Biochemist: A tyrosine on one of the target's helices sits at the heart of this site. The target is a HIT domain-containing protein from unclassified Gammaproteobacteria, and the binder is a nanobody, numbered sequentially rather than by an antibody scheme.

Target: MVFTLDNSLENTTFKILDLALSEVRLKDNKNYPWVILVPRVENAITEIFQLNENQQNTLTKEIAHISKCMQAYFRSDKLNIGALGNIVSQLHIHVIARFKSDLLWPHSVWQEKLTGEKYKDAEREKLINYLHMAFK

Starting binder: QVQLVESGGGLVQAGGSLRLSCAASGFEDGIPDMAWYRQAPGKEREWVAAIFTVIGSTKYADSVKGRFTISRDNAKNTVYLQMNSLKPEDTAVYYCYVLTPSDYWGQGTQVTVSA

Co-folded model of the target and the binder:
Amino acid sequence: MVFTLDNSLENTTFKILDLALSEVRLKDNKNYPWVILVPRVENAITEIFQLNENQQNTLTKEIAHISKCMQAYFRSDKLNIGALGNIVSQLHIHVIARFKSDLLWPHSVWQEKLTGEKYKDAEREKLINYLHMAFK
Amino acid sequence: QVQLVESGGGLVQAGGSLRLSCAASGFEDGIPDMAWYRQAPGKEREWVAAIFTVIGSTKYADSVKGRFTISRDNAKNTVYLQMNSLKPEDTAVYYCYVLTPSDYWGQGTQVTVSA
Repeated sequence: MVFTLDNSLENTTFKILDLALSEVRLKDNKNYPWVILVPRVENAITEIFQLNENQQNTLTKEIAHISKCMQAYFRSDKLNIGALGNIVSQLHIHVIARFKSDLLWPHSVWQEKLTGEKYKDAEREKLINYLHMAFK
Repeated sequence: QVQLVESGGGLVQAGGSLRLSCAASGFEDGIPDMAWYRQAPGKEREWVAAIFTVIGSTKYADSVKGRFTISRDNAKNTVYLQMNSLKPEDTAVYYCYVLTPSDYWGQGTQVTVSA
């Protein structure tokens, strides 16, 4: 099995950790706290239904676990979870913390143009360390 | 305003026990996930233990596993650190800390373990 992270995902996110199936990465927009799960599977797999049953079950548990961590850390009003793949076809799952006070509420973050602030290094490290503790 | 107040520190002989408390206030929807850190003289602050209520787990630094237990009383908004089999190297100021984007530290409580 050969897994190579898409360059666009690698260049636009920071690695957080590896789970049983997925590599978890942070999108650098602190206005919409946002991680992606990238299943470490063959790059030909682009859809959830192409995963075997054990992989689908594992992915669902990983999404649920990261979602609990994100909600606990950010104390968000909602999580938005999705898999699009219209630009980067490599299978990846978005988990986004949403607040009733964020500028796009109640609309999705998938807008033609999305702006936001980058994390300062200390802010990013603090979030990454929280997720390391919560999972390990 | 958010306040974290540690208590329960003191002087104890090696092999003894102490229980630290961290009373938290100022959070609207209950207290967040919590951690204990410690700082010995001349050393950097180090993580000791954490409690993740929503996930339902506790985690410990290797140096304290099997000896320390973190717990939580939601009715009292208080987190505890039960420290057993204390060693001189456990001597430090112990701080409670909330695991959120904001930095909230308690004032610290001194634990001194004599040989």

What surrounds that tyrosine?

Structural biologist: It is Tyr130, and the binder meets it with Asp33 in CDR1, Phe52 in CDR2 and Leu99 in CDR3. All structures and binding changes here come from computational prediction, not measurement.

Biochemist: Is D33P with I55L an upgrade?

Structural biologist: No, a large predicted downgrade. Binder Asp33 hydrogen-bonds to target Tyr130, whereas proline only rests against that ring and Ala72. In CDR2, Leu55 keeps isoleucine's contacts with target His65 and Cys69 and adds Lys68. The lost hydrogen bond or proline's rigid backbone may be responsible, but neither mutation is isolated.

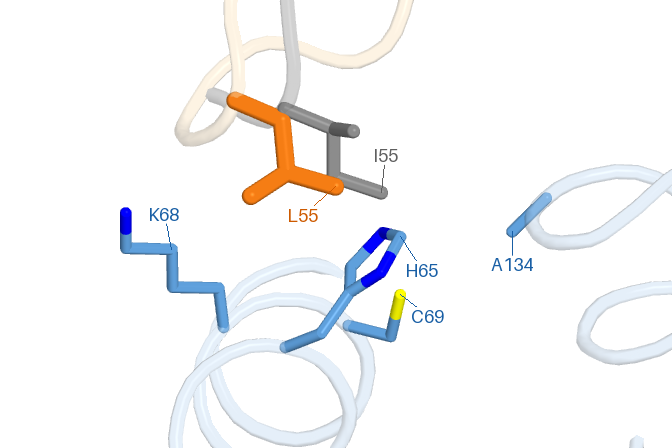
I55L beside target His65, Lys68 and Cys69, with the old side chain gray, the new one orange and target residues blue. These views use one predicted model apiece and draw its polar contacts as dashes; the text follows the consensus of the predictions, so the two can differ.

Biochemist: Does I31D with F52K disrupt association?

Structural biologist: Yes, severe disruption is predicted. Binder Ile31 only grazes target Arg75, but Phe52 lies against target Tyr130, Met133 and Ala134. Lysine plausibly suits that nonpolar patch poorly, though the variant cannot be placed reliably enough to tell.

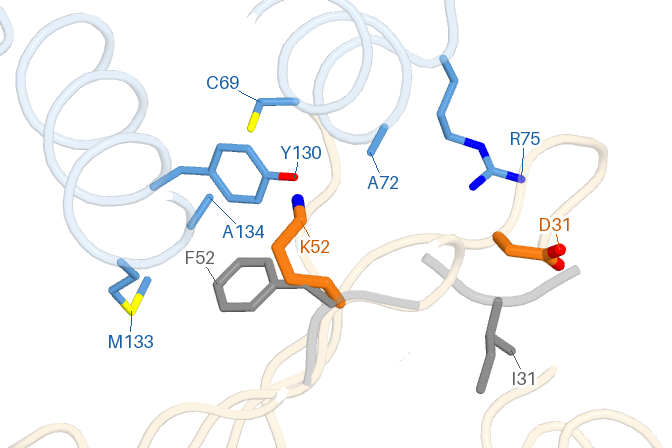
F52K and I31D overlaid on the earlier pose, near target Arg75, Tyr130 and Met133.

Biochemist: Is A50G with D103R worth it?

Structural biologist: Probably not; binding is predicted to fall sharply. Binder Ala50 hardly reaches target Met133, while Asp103 in CDR3 forms a salt bridge with target Lys126. Arginine would bring like charges together, a likely penalty, although the new pose is uncertain.

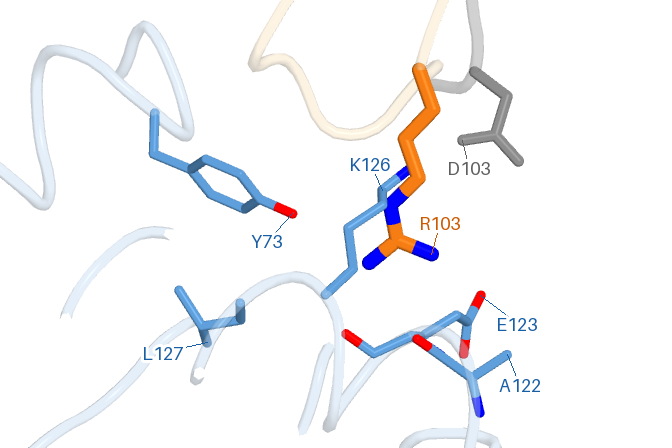
D103R overlaid on the earlier pose, near target Glu123 and Lys126.

Biochemist: Which way does binding move with I31T and V54T?

Structural biologist: Neither way, by prediction. Binder Thr31 still skims target Arg75, and Thr54, shaped much like valine, keeps CDR2 against target Lys68. The starting sequence remains the working design.

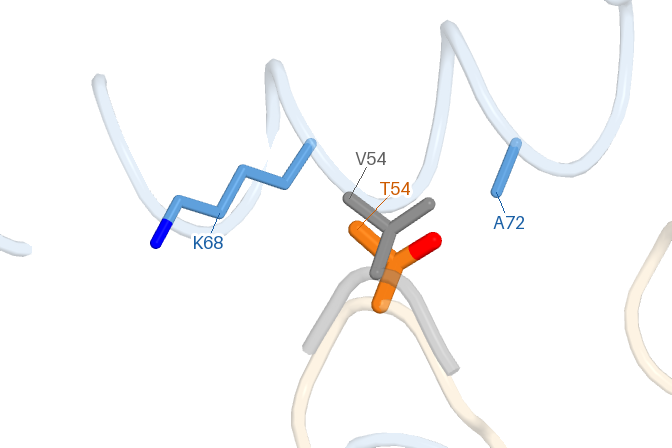
V54T beside target Lys68 and Ala72.

Biochemist: How would you categorise Y97Q with L99I?

Structural biologist: As affinity-reducing, in the model. Binder position 97 loses a faint contact with target Lys126, and binder Ser102 loses its backbone hydrogen bond to that lysine. Ile99, branching closer to the backbone than leucine, keeps target Tyr130 but trades Met133 for Tyr73. Either mutation could be the cause.

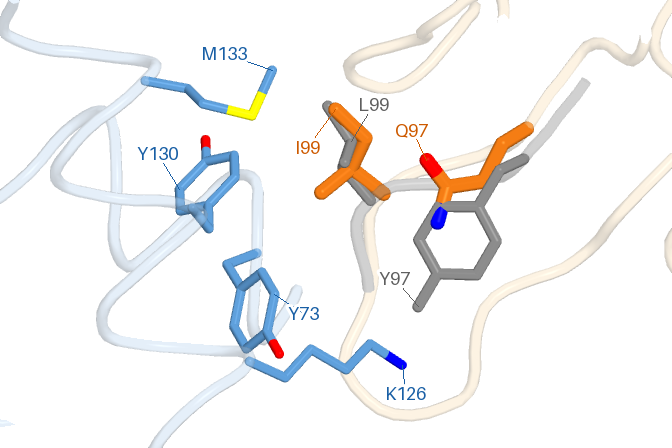
L99I and Y97Q with target Tyr73, Lys126, Tyr130 and Met133.

Biochemist: Is D29S with S102N an upgrade?

Structural biologist: More of a predicted sidegrade, and it is not kept. In CDR1, Ser29 hydrogen-bonds to target Arg75, as Asp29 does through its backbone. In CDR3, Asn102 gives up serine's backbone bond to target Lys126 without apparent cost.

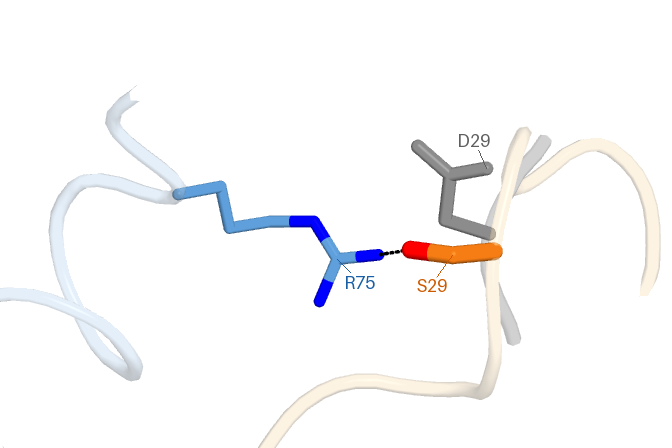
D29S beside target Arg75.

Biochemist: Does V54S with T100S disrupt association?

Structural biologist: No, association is predicted to improve, and this becomes the working design. Both serines keep the old contacts: position 54 against target Lys68, and the backbone of 100 bonded to target Lys126. Elsewhere, binder Asp29 gains a salt bridge to target Arg75, and binder Ile55 shifts from target His65 to Lys68, while binder Gly30 and Ser102 lose backbone bonds. Smaller side chains may let the loops resettle, but the contacts give no clear explanation.

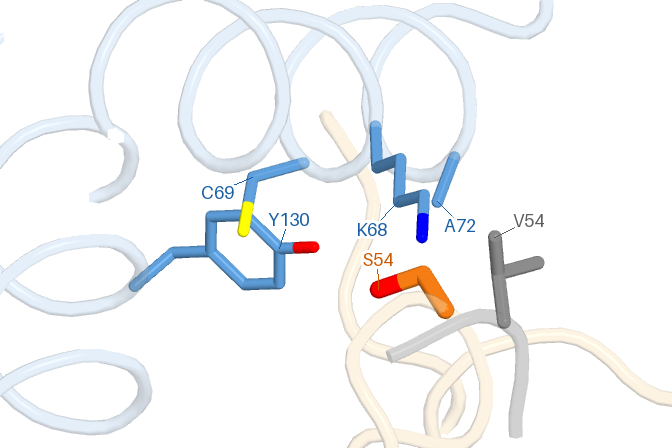
V54S with target Lys68, Cys69, Ala72 and Tyr130.

Biochemist: What about adding I55V and S102N? Worth it?

Structural biologist: Not for binding; no change is expected. The binder's shorter Val55 touches target His65 and Lys68, giving up Cys69 and Ala134. Binder Asn102, like the serine, only brushes target Lys126. Neither is carried forward.

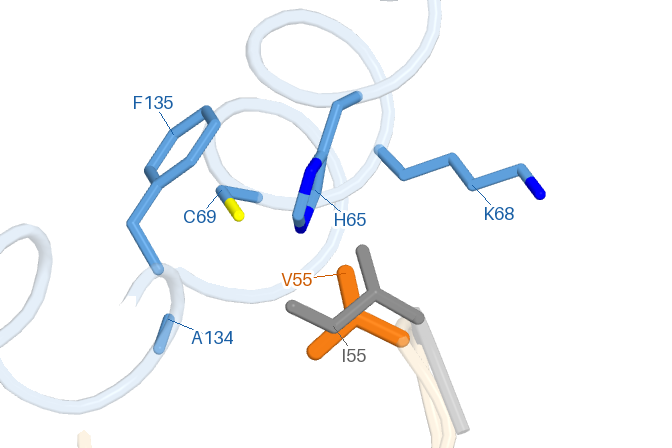
I55V among target His65, Lys68, Cys69 and Ala134.

Biochemist: And the direction for I55L with S102N?

Structural biologist: Upward: predicted binding improves, and both join the working design. Binder Leu55 keeps target Lys68 and Cys69 and reaches His65 and Phe135 in place of Ala134. Binder Asn102 stays marginal, and Ser100 loses its bond to target Lys126. Only position 55 differs from the previous trial, so leucine outperforms valine, probably through reach. That also casts suspicion on proline in the first trial.

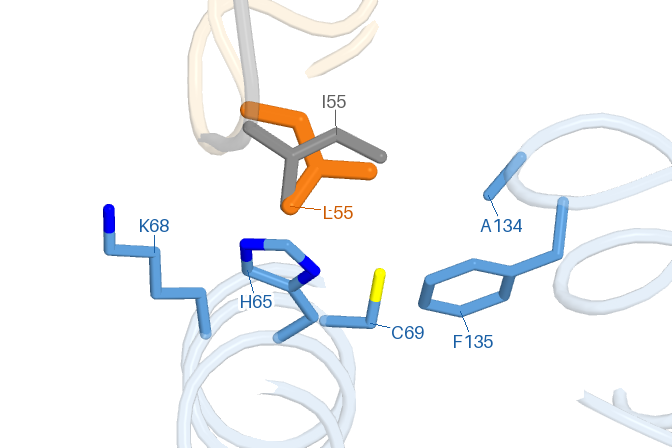
I55L among target His65, Lys68, Cys69 and Phe135.

Biochemist: Which category fits F52S with Y97R?

Structural biologist: Strongly affinity-reducing, as computed. Serine removes the binder's ring from target Tyr130, Met133 and Ala134, and arginine could put positive charge near target Lys126. No dependable pose emerges, so these are inferences, though they echo the trial with F52K.

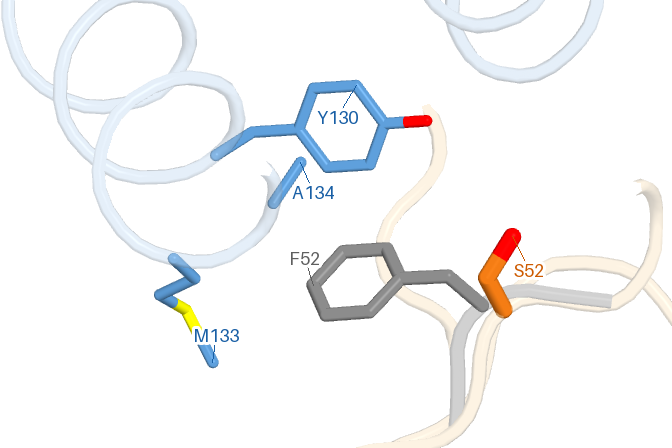
F52S overlaid on the earlier pose, with target Tyr130, Met133 and Ala134.

Biochemist: Is G30Q with L99F an upgrade?

Structural biologist: Yes, a predicted upgrade, and both enter the working design. Binder Gly30 has no stable contact, but Gln30 leans on target Arg75, joined by binder Phe27 and a backbone hydrogen bond from Gly26. The binder's Phe99 keeps leucine's contacts with target Tyr130 and Met133 and adds Tyr73. A broad ring plausibly spans those tyrosines better, though either mutation may contribute.

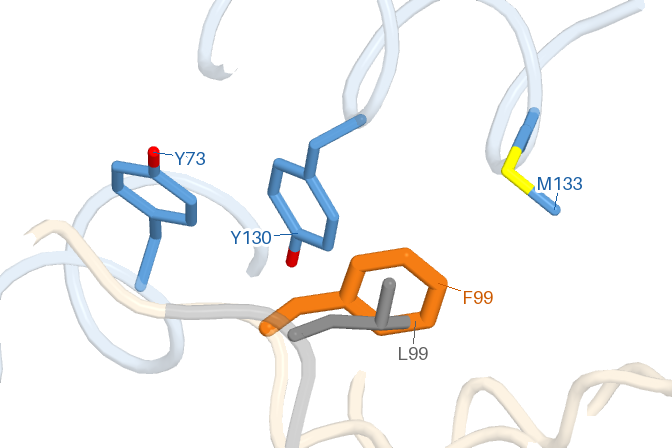
L99F with target Tyr73, Tyr130 and Met133.

Biochemist: Does S54T with P101F disrupt association?

Structural biologist: No, modelled association is about the same, so neither is kept. Binder Thr54 adds target Cys69. In CDR3, Phe101 retains proline's contacts with target Tyr73, Phe74 and Lys126, reaches Tyr119 and Glu123, and bonds backbone to backbone with Tyr73. However, binder Phe99 and Ser100 let go of that tyrosine, perhaps cancelling the gain.

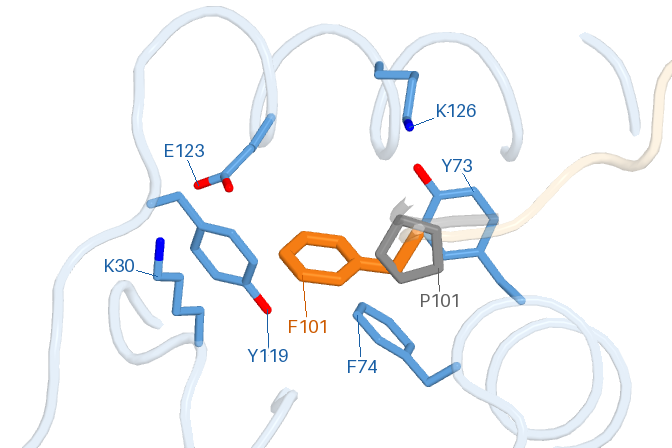
P101F with target Tyr73, Phe74, Tyr119 and Glu123.

Biochemist: Would F99S with P101W be worthwhile?

Structural biologist: Probably not; binding is predicted to fall. Binder Trp101 extends to target Lys30, Tyr119 and Glu123, but the small Ser99 loses target Tyr73 and Met133. CDR1 also sheds contacts with target Arg75. Extra bulk at 101 seemingly cannot replace the ring at 99.

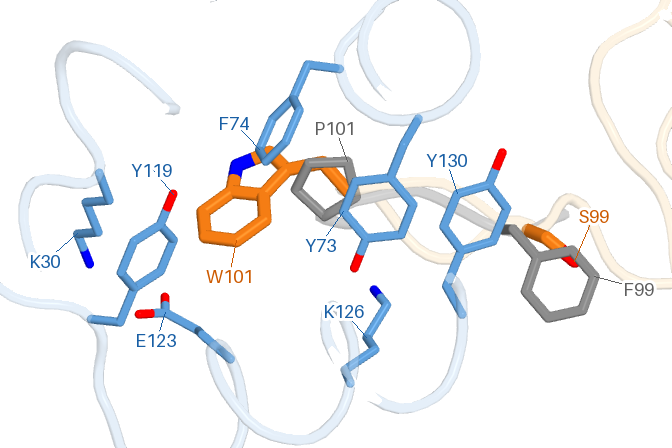
P101W and F99S with target Lys30, Tyr73, Phe74, Tyr119 and Tyr130.

Biochemist: Which direction for F99L with D103Y?

Structural biologist: Steeply downward, in the prediction. Binder Leu99 holds only target Tyr130. Binder Tyr103 still lies against target Lys126 but, being uncharged, cannot form the salt bridge. The binder's Gly26, Phe27 and Gln30 also release target Arg75, so several losses may add up.

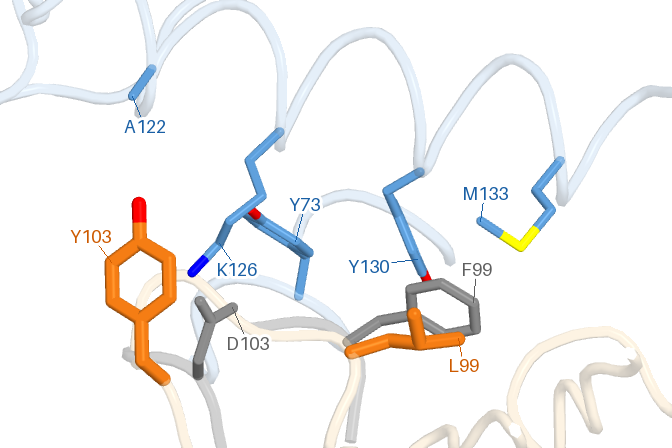
F99L and D103Y with target Tyr73, Lys126, Tyr130 and Met133.

Biochemist: How would you class S54V with F99L?

Structural biologist: As expected to reduce affinity. Binder Val54 keeps target Lys68 and adds Ala72, but Leu99 loses target Tyr73, and the same CDR1 contacts with target Arg75 disappear. Since binder Gln30 is still present, Phe99 may help position that loop, although valine could share the blame.

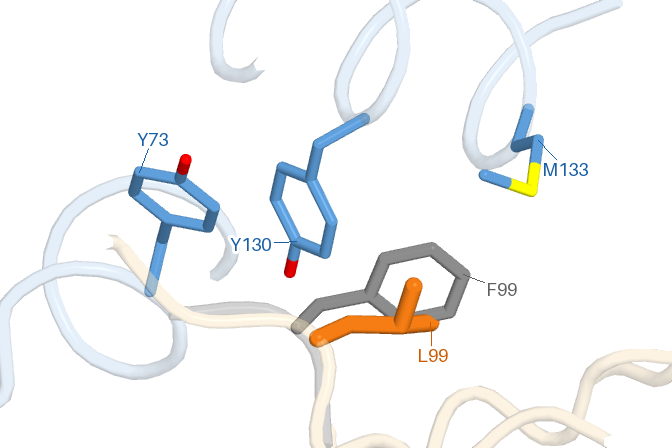
F99L with target Tyr73, Tyr130 and Met133.

Biochemist: Is S54N with D103N an upgrade?

Structural biologist: No, a computed sidegrade, and the working design stands. Binder Asn54 meets target Lys68 through a backbone hydrogen bond, and Asn103 replaces the salt bridge to target Lys126 with a hydrogen bond. A compact polar partner for that lysine may be enough, even without charge.

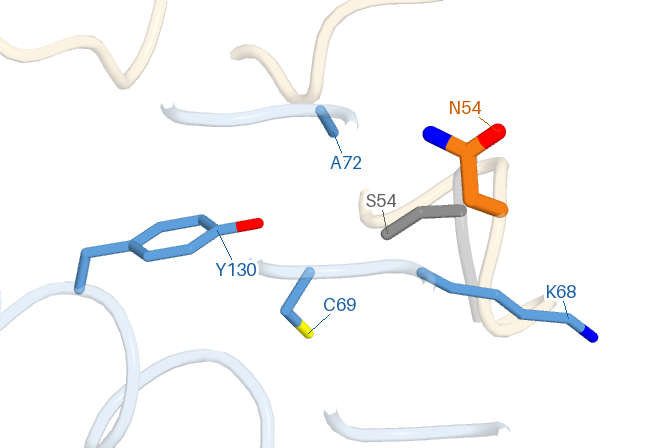
S54N with target Lys68, Cys69 and Ala72.

Biochemist: Does A50V with S54G disrupt association?

Structural biologist: No, it is predicted to be unaffected, and neither is kept. The binder's larger Val50 makes fuller contact with target Met133, while Gly54 swaps serine's packing for a backbone bond to target Lys68. Position 54 seems to manage without a side chain.

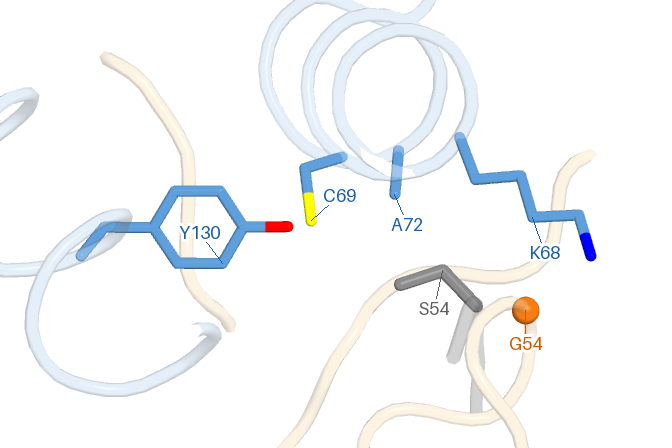
S54G with target Lys68, Cys69 and Ala72.

Biochemist: Is G26Q with S54L worth making?

Structural biologist: Not for binding; no change is expected. Binder Gln26 loses glycine's backbone bond to target Arg75, while Leu54 keeps target Lys68 and reaches Gln71, which also hydrogen-bonds to binder Gln30. These shifts may offset each other, and the working design stays.

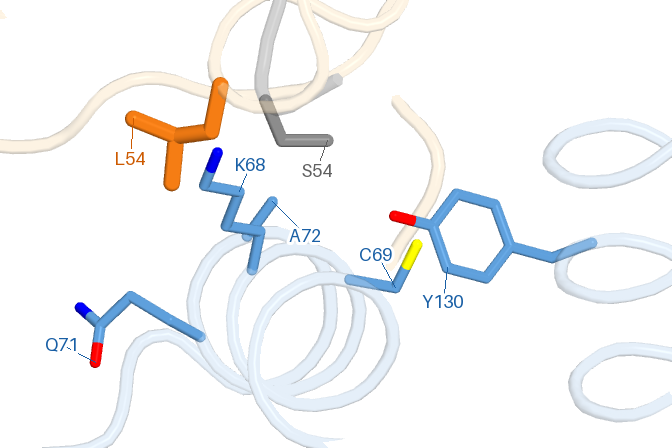
S54L with target Lys68, Gln71 and Ala72.

Biochemist: Which design is best overall?

Structural biologist: The one carrying G30Q, V54S, I55L, L99F, T100S and S102N. Its predicted binding is far better than at the start, and its interface is modelled with confidence.

Final binder: QVQLVESGGGLVQAGGSLRLSCAASGFEDQIPDMAWYRQAPGKEREWVAAIFTSLGSTKYADSVKGRFTISRDNAKNTVYLQMNSLKPEDTAVYYCYVFSPNDYWGQGTQVTVSA

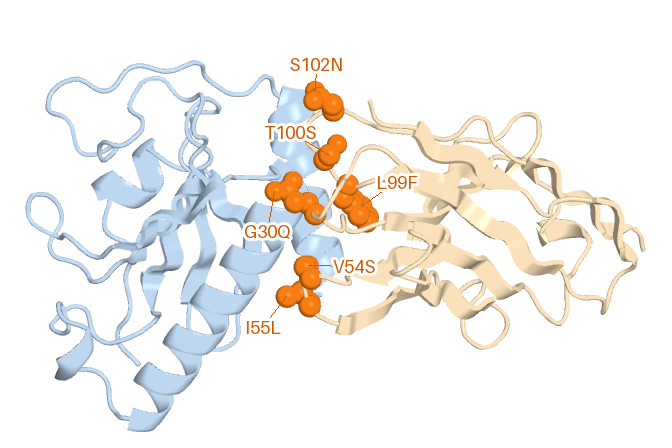
The whole final complex, with the target pale blue, the binder pale orange and side chains that differ from the start as orange spheres.

Biochemist: So what does this target want from a binder?

Structural biologist: The predictions favor aromatic rings at binder positions 52 and 99, covering target Tyr130 and Met133 and extending to Tyr73, plus leucine at 55 against target His65, Cys69 and Phe135. Around that core, they favor binder Asp33 bonding to target Tyr130, aspartate or asparagine at 103 for target Lys126, and CDR1, including Gln30, gathered around target Arg75. The binder's framework Trp47 and Lys59 hold the target's C-terminal stretch, while Ser100 and Pro101 supply backbone hydrogen bonds.

Binder position 54 accepts many side chains, though valine appears less favored, and enlarging 101 brings no evident benefit. Because the mutations come in pairs, individual blame is tentative, but the predictions argue against proline at 33, polar replacements for Phe52, a smaller side chain at 99, and arginine or tyrosine at 103.